The target is a predicted nuclease of the RNase H fold, HicB family, from Eubacteriales, possibly just one domain of it.

Target sequence: MSVLRKQINKSLNSLPEDKLQIIYNHIKAIELSTPVTRRYNVLLEWNDDDDAGFTVTVPSLPGCISQGDTRDEALDNIKEAIECYLQANVIYGENIPDSDKYLGINWVEVTV

Starting binder sequence: RKSKSRRRRVKEAAKRQKEMKKLVKLYKELLQTGADDEEKEEFAKEILNFRDLPIDEQEDVVDELEELIKEVKER

Predicted structure:
């Protein structure tokens, strides 16, 4: 552990809670301004009922979901939803999940 | 039946993501404003359990934080 890191830790231990919140906000500002690239597989499902359109989910990001009338719109929306999901993880001090390995899903028709 | 229940869950999740998106934007704005320590601490208290709130309460929190940010920017 570096001398600077030891000194920062010592100072943090002596601060009252309201001052720690100020420090936390500064750390989050730095983290949110640091670019991070991640890749996640998404699942597109077409719905042909009254609300016809695409629903998109992200298996690696539970609860991350979007919709769109077209495939392109739905992909744009899930990209924005993923960005927000990951920024929320940063704010709450949670890990940003690792990028997925590419997964290809294909449709094969057979008649027996 | 499963189709209707799944559609409702998808719509509810989309609403929650919309409110979370607003919260994230407001937090980033707060970090850029001249908000004082008390205002930042108040915002942090609202953020702490936001994800666990019912959707109508999330909407109320977002409305309150939007007003706080507006007031900070106006001075």
């Amino acid at each position: 552990m570096s001398v600077l890191r030891k000194q920062i830790n010592k100072s943090l231990n002596s601060l009252p809670e309201d001052k720690l919140q100020i420090i936390y906000n500064h750390i989050k500002a730095i983290e949110l301004s640091t670019p991070v690239t991640r890749r996640y597989n998404v699942l597109l499902e077409w719905n042909d009922d009254d609300d016809a359109g695409f629903t998109v989910t992200v298996p690696s990001l539970p609860g991350c979901i979007s919709q769109g009338d077209t495939r392109d719109e739905a992909l744009d929306n899930i990209k924005e939803a993923i960005e927000c999901y990951l920024q929320a993880n940063v704010i709450y001090g949670e890990n940003i999940p690792d990028s997925d390995k590419y997964l290809g899903i294909n449709w094969v028709e057979v008649t027996v | 039946r499963k189709s209707k229940s799944r559609r409702r869950r998808v719509k509810e999740a989309a609403k929650r993501q919309k409110e979370m998106k607003k919260l994230v934007k407001l937090y980033k704005e707060l970090l850029q404003t001249g908000a004082d320590d008390e205002e930042k601490e108040e915002f942090a208290k609202e953020i702490l359990n936001f994800r666990d709130l019912p959707i109508d309460e999330q909407e109320d929190v977002v409305d309150e934080l939007e007003e706080l940010i507006k007031e900070v920017k106006e001075r």

All structures and binding effects here are computed, so however plausible they seem, they are predictions and not measurements.

Q: What does A44N do in the binder's second helix?

A: The design is predicted to bind better. Alanine rested against the target's Q21, whereas asparagine hydrogen-bonds to the target's N25, which loses its bond to the binder's Y27. A small amide plausibly suits this polar patch, though trading one bond for another does not fully explain the gain. The swap enters the working design.

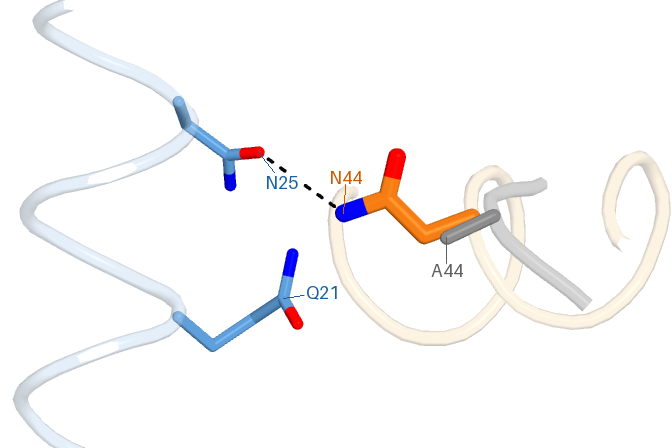
A44N beside the target's Q21 and N25, with the old side chain gray, the new one orange and target residues blue. These views use one predicted model apiece and draw its polar contacts as dashes; the description keeps to bonds found in a majority of the models.

Q: How does R6P fare, early in the binder's first helix?

A: The score is essentially unchanged. Arginine formed a salt bridge with the target's E45, and proline finds no lasting partner. The bridge seems dispensable, and proline may be tolerated because it lies so near the helix's start. R6 stays.

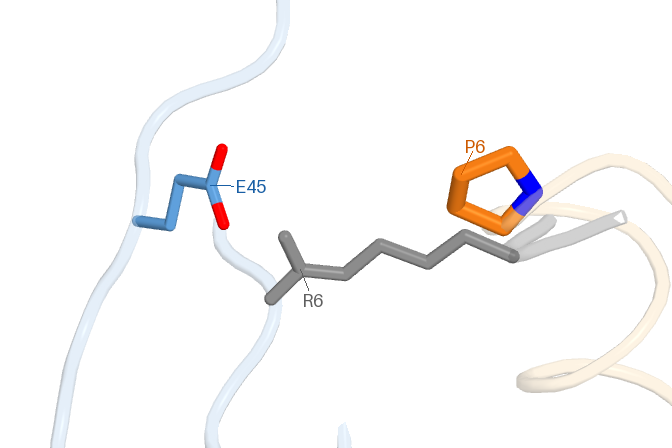
R6P with the target's E45.

Q: What comes of M20L, further along the first helix?

A: Predicted binding is about the same. Methionine touched the target's C84 and A88, and the shorter leucine keeps only A88. Meanwhile the binder's K21 picks up C84, and its R51 hydrogen-bonds to the target's N89. Either hydrophobic side chain appears adequate, and the swap is not taken up here.

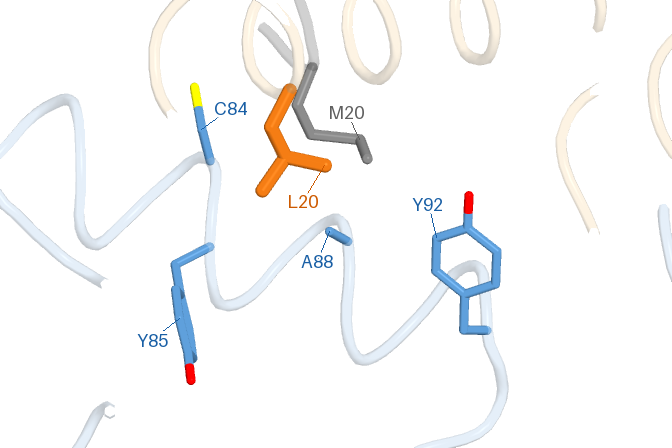
M20L among the target's C84, Y85, A88 and Y92.

Q: What about R1M, at the binder's N-terminus?

A: It makes no real difference to the score. Neither residue holds on to the target from this loop position. The binder's K21 and V24 gain contact with the target's C84, without evident benefit. R1 remains.

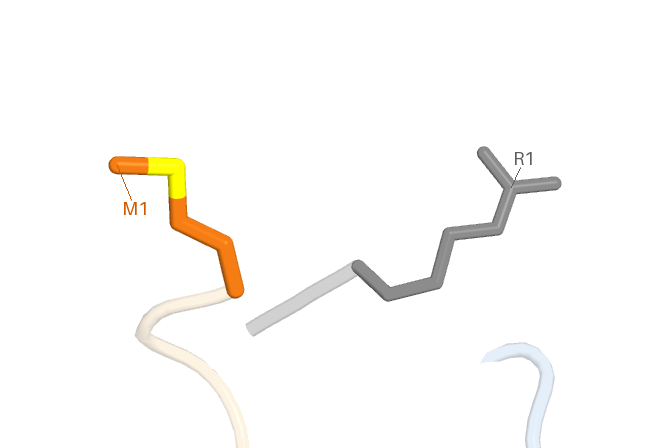
R1M, with the old binder laid onto the new pose and no target residue near enough to draw.

Q: What happens with L23H and K28L together, both in the first helix?

A: This design is far inferior by the score. Before, the binder's L23 only grazed the target's Y92, and its K28 grazed the target's L32 and Q87. Afterward the binder cannot be placed reliably, so the new contacts are unknown. A polar histidine might disturb hydrophobic packing, but the two swaps cannot be judged separately. Both are dropped.

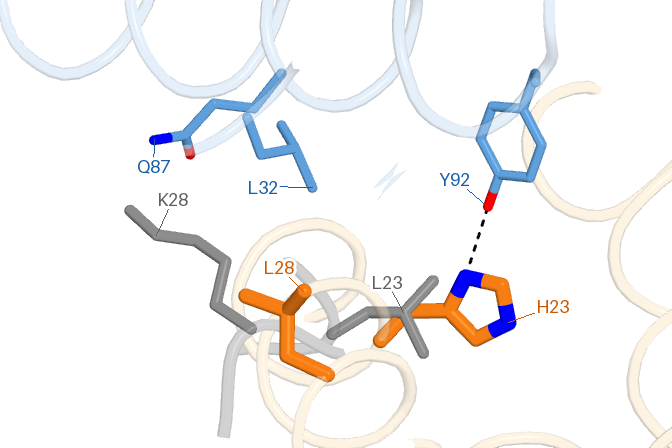
L23H and K28L with the target's L32, Q87 and Y92.

Q: What follows from K40W, in the second helix?

A: The design is predicted to bind much better. Lysine only brushed the target's N25, while tryptophan lies against both Q21 and N25. Its broad ring probably covers this helical surface as a thin, flexible lysine cannot, since even polar amides offer flat faces to pack against. The gain comes although the binder's D37 loses contact with the target's I22 and its N44 loses the bond to N25. W40 joins the working design.

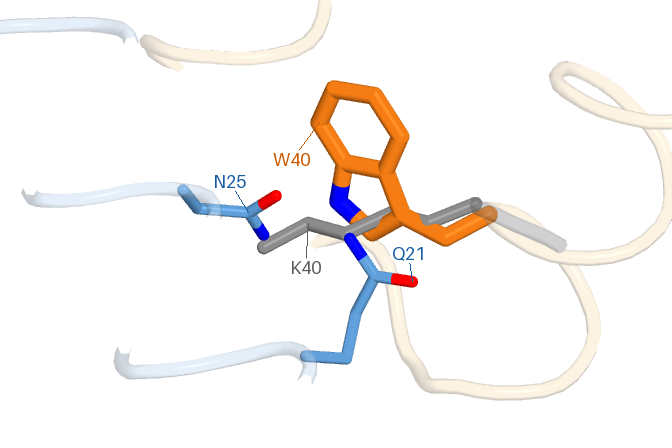
K40W beside the target's Q21 and N25, with the old binder laid onto the new pose.

Q: How does R51K compare, further along the second helix?

A: The two designs score about alike. Lysine, like arginine, lies along the target's Y92 and forms a salt bridge with E94. Both offer a hydrocarbon stem and a positive tip, which seems to suffice. R51 is retained.

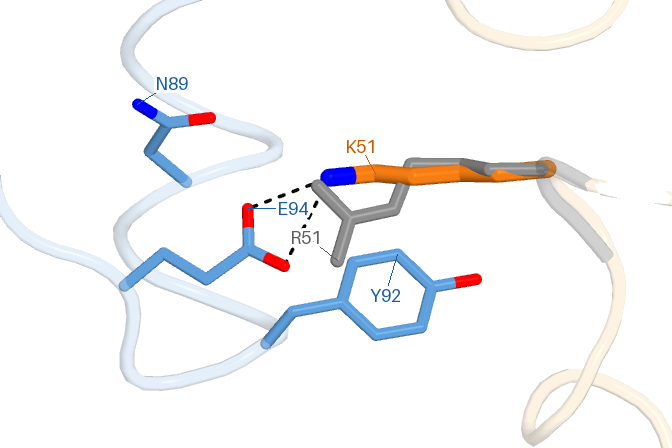
R51K with the target's N89, Y92 and E94.

Q: With W40 in place, what does the reversal N44A do?

A: The design is predicted to bind worse. Asparagine now makes only glancing contact with the target's Q21, and alanine makes none that persists, while the binder's L31 gains contact with the target's K28. So faint a lost contact explains little, but asparagine has now outperformed alanine both with and without W40. N44 stays.

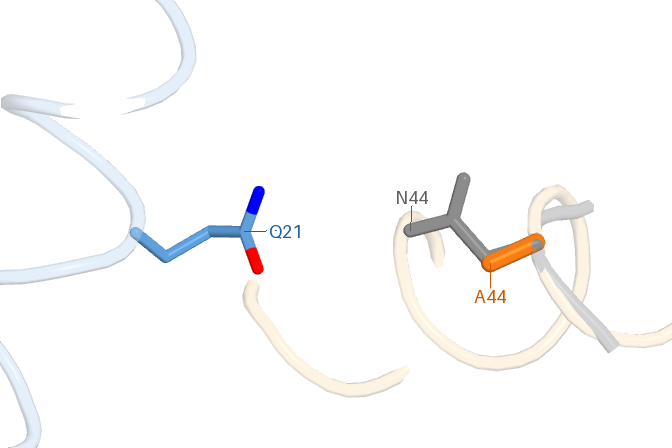
N44A beside the target's Q21.

Q: What is the effect of R7K, in the first helix?

A: The score holds level. Arginine formed a salt bridge with the target's D49 and touched D51, and lysine keeps just the bridge. Either positive side chain appears to suit this acidic loop. The working design keeps R7.

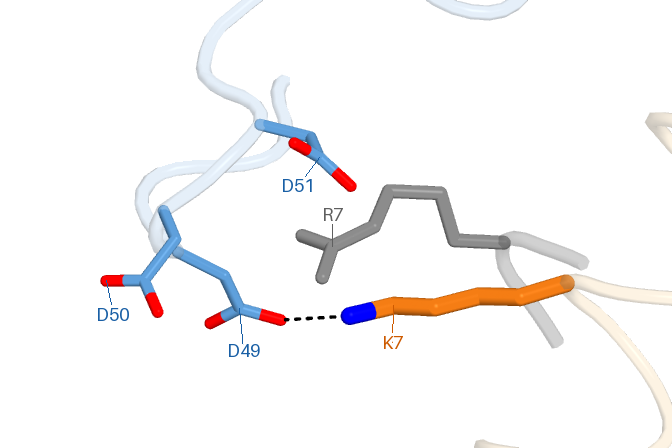
R7K near the target's D49, D50 and D51.

Q: How do A13T and K28L fare as a pair in the first helix?

A: The result is inferior by the score. Threonine keeps alanine's contact with the target's I65 and adds G63. Leucine gives up lysine's hydrogen bond to the target's Q87 and leans on L32, and the binder's R7 gains contacts with the target's N47 and D49. The lost bond could matter, as could threonine's poorer fit to a helix, but neither swap is isolated. Both are discarded, and the design shows that extra contacts need not help.

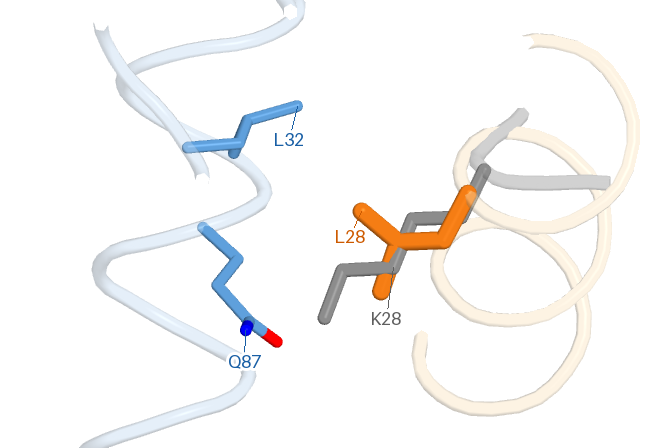
K28L with the target's L32 and Q87.

Q: Back at binder position 6, what does R6Q do?

A: Predicted binding hardly moves. Neutral glutamine loses the salt bridge to the target's E45 and forms nothing durable in its place. As with proline, the bridge appears to count for little. The swap is left out.

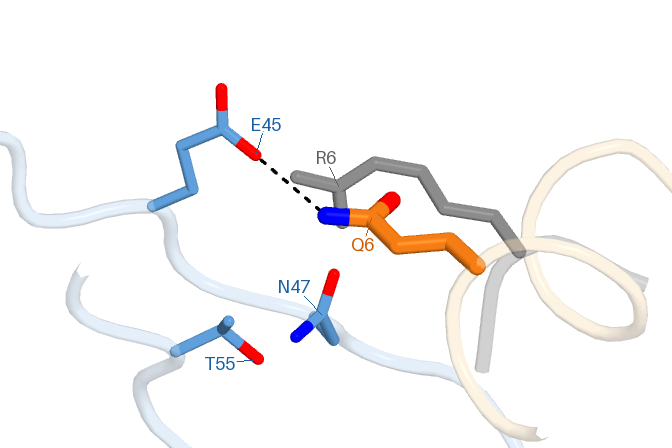
R6Q near the target's E45, N47 and T55.

Q: And R6K, at the same spot?

A: This design is on a par by the score. Lysine preserves the salt bridge to the target's E45. Since keeping and losing the bridge give similar results, the position looks permissive. R6 stays.

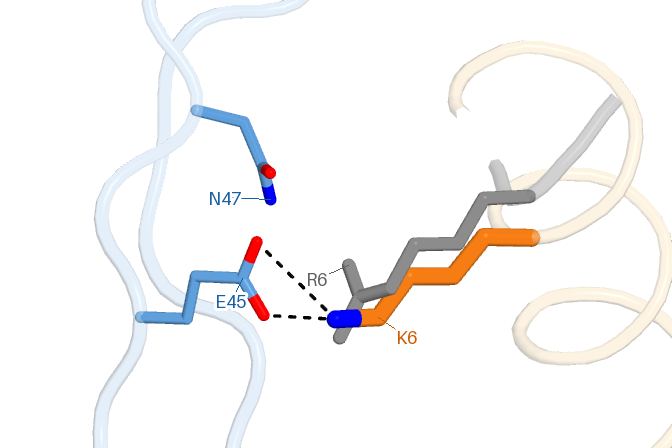
R6K near the target's E45 and N47.

Q: What does L48F bring to the second helix?

A: It leaves the score much as it was. Both leucine and phenylalanine only skim the target's Y92, so the larger ring apparently finds no additional surface to cover. L48 is kept.

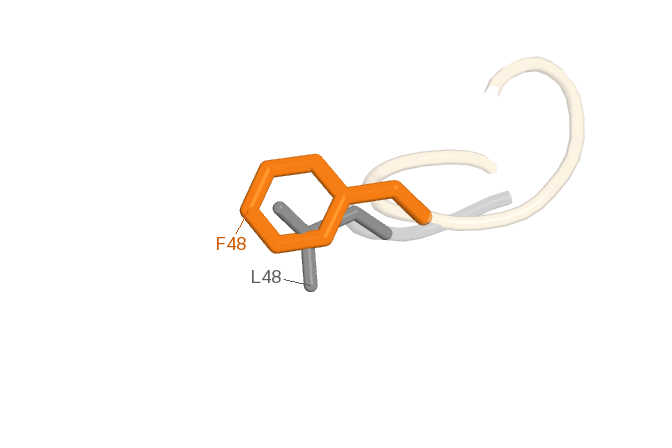
L48F, with no target residue near enough to draw.

Q: What does A14L bring to the first helix?

A: The design is superior by the score. Alanine had no lasting contact with the target, but leucine reaches I65, S66 and Q67 on a target strand, and the binder's Q17 also settles against I65. The longer hydrophobic side chain probably fills space that alanine left open. L14 goes into the working design.

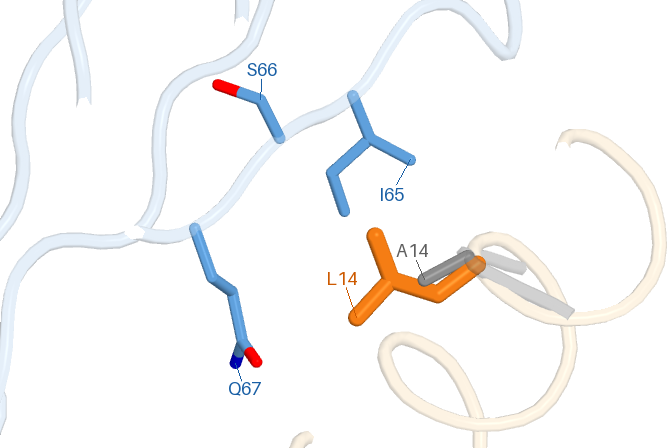
A14L against the target's I65, S66 and Q67.

Q: How does R51K fare now that L14 is present?

A: Again the score is about level. Lysine reproduces arginine's contact with the target's Y92 and its salt bridge to E94, so the two still look interchangeable. R51 remains.

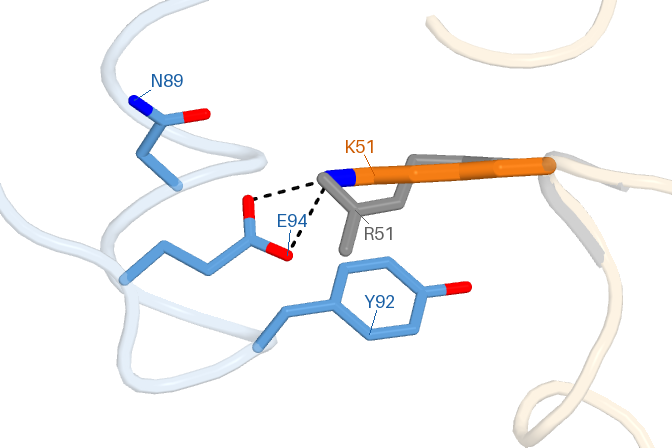
R51K beside the target's N89, Y92 and E94.

Q: What comes of combining Q17M and M20L in the first helix?

A: The pair is predicted to bind better. Glutamine hydrogen-bonded to the backbone of the target's I65 and touched I65 and A81. Methionine gives up the bond and nestles among C64, A81 and Y85, a largely nonpolar site that plausibly suits its flexible, oily chain. Position 20 touches the target's A88 both before and after, and the binder's V10 loses contact with I65.

M20L alone changed little in an earlier design, which points toward Q17M, but Q17M is not tested alone and the gain belongs to the pair. Both swaps are carried forward.

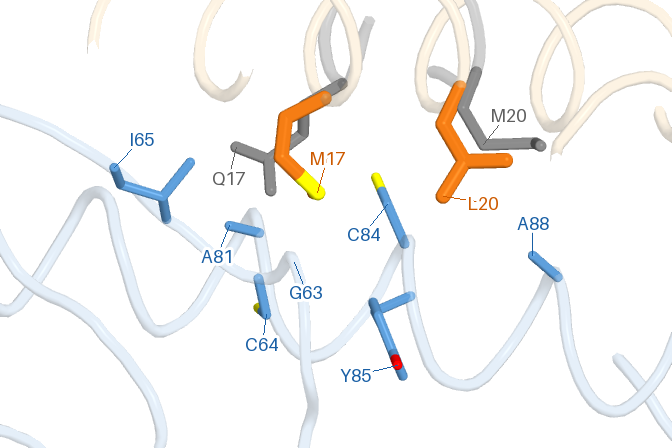
Q17M and M20L among the target's G63, C64, I65, A81, C84, Y85 and A88.

Q: What does L23F do, also in the first helix?

A: By the score, the design is inferior. Phenylalanine makes firm contact with the target's Y92, which leucine only grazed, but the binder's I47 loses its packing against that tyrosine. The binder's L31 also gains contact with the target's K28. The new ring may displace a more useful contact than it supplies. L23 stays.

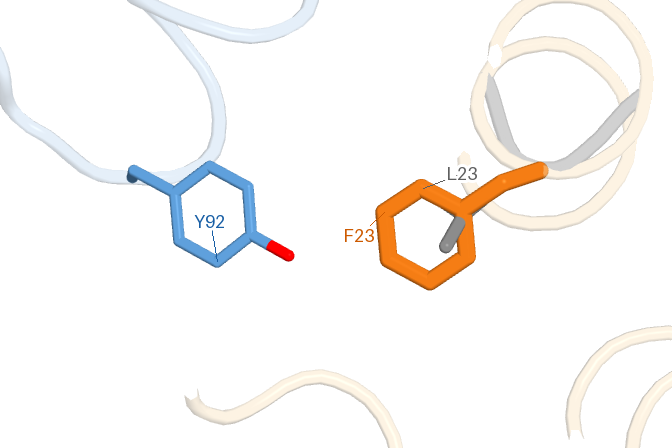
L23F beside the target's Y92.

Q: How does K21F fare in the same helix?

A: Predicted binding is little changed. Lysine formed a salt bridge with the target's E80 and touched C84. Phenylalanine lies across E80, A81 and C84, and the binder's L20 also reaches C84. The added packing may roughly offset the lost charge pair. K21 is retained.

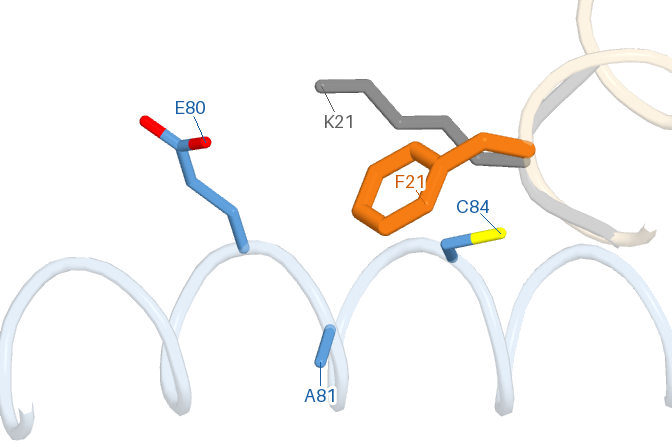
K21F against the target's E80, A81 and C84.

Q: What happens with K28M in the binder's first helix?

A: The design scores about the same. Methionine replaces lysine's hydrogen bond to the target's Q87 with packing against L32 and Q87, and the binder's V10 regains the target's I65. The bond is evidently not essential, so its loss alone is a weak explanation for the earlier result with A13T and K28L. K28 stays.

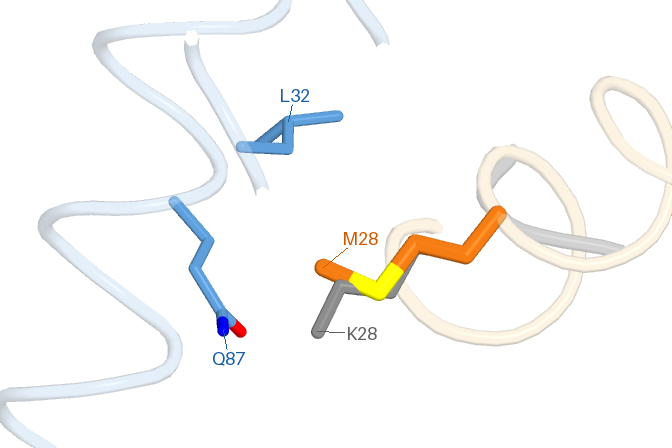
K28M with the target's L32 and Q87.

The best design overall carries A14L, Q17M, M20L, K40W and A44N. It is predicted to bind far better than the starting binder, and its interface is modelled with confidence.

Final binder sequence: RKSKSRRRRVKEALKRMKELKKLVKLYKELLQTGADDEEWEEFNKEILNFRDLPIDEQEDVVDELEELIKEVKER

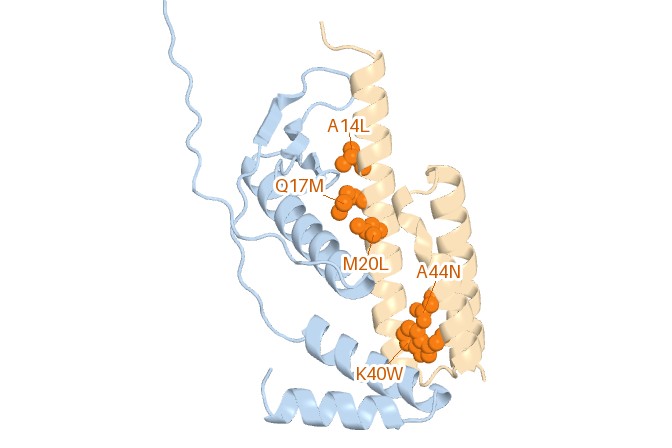
The whole final complex, with the target pale blue, the binder pale orange and the side chains that differ from the start as orange spheres.

For this target, the predictions favor a first helix that presents a hydrophobic stripe. Binder L14 covers the target's I65, S66 and Q67, and M17, introduced together with L20, sits among C64, A81 and Y85. Leucine or methionine at binder position 20 meets the target's A88. Binder V24, Y27 and L31, which are never varied, extend the stripe over the target's I91, L32 and A29.

On the second helix, the predictions favor a broad aromatic at position 40 against the target's Q21 and N25, with tryptophan giving the largest gain of any single swap. Beside it, position 44 does better with asparagine, which hydrogen-bonds to Q21 in the final model, than with alanine. Binder I47 holds the target's Y92 through packing and a backbone hydrogen bond, and either arginine or lysine at 51 spans Y92 and E94.

Other positions leave more freedom. Binder position 7 takes either positive residue opposite the target's D49, position 6 needs no salt bridge, and positions 21 and 28 can trade lysine for phenylalanine and methionine, respectively, with little predicted effect. The predictions argue against a ring at binder position 23, where phenylalanine appears to compete with I47 for the target's Y92, and against pairing K28L with either L23H or A13T. They favor added bulk where it covers open target surface and leaves useful neighboring contacts intact.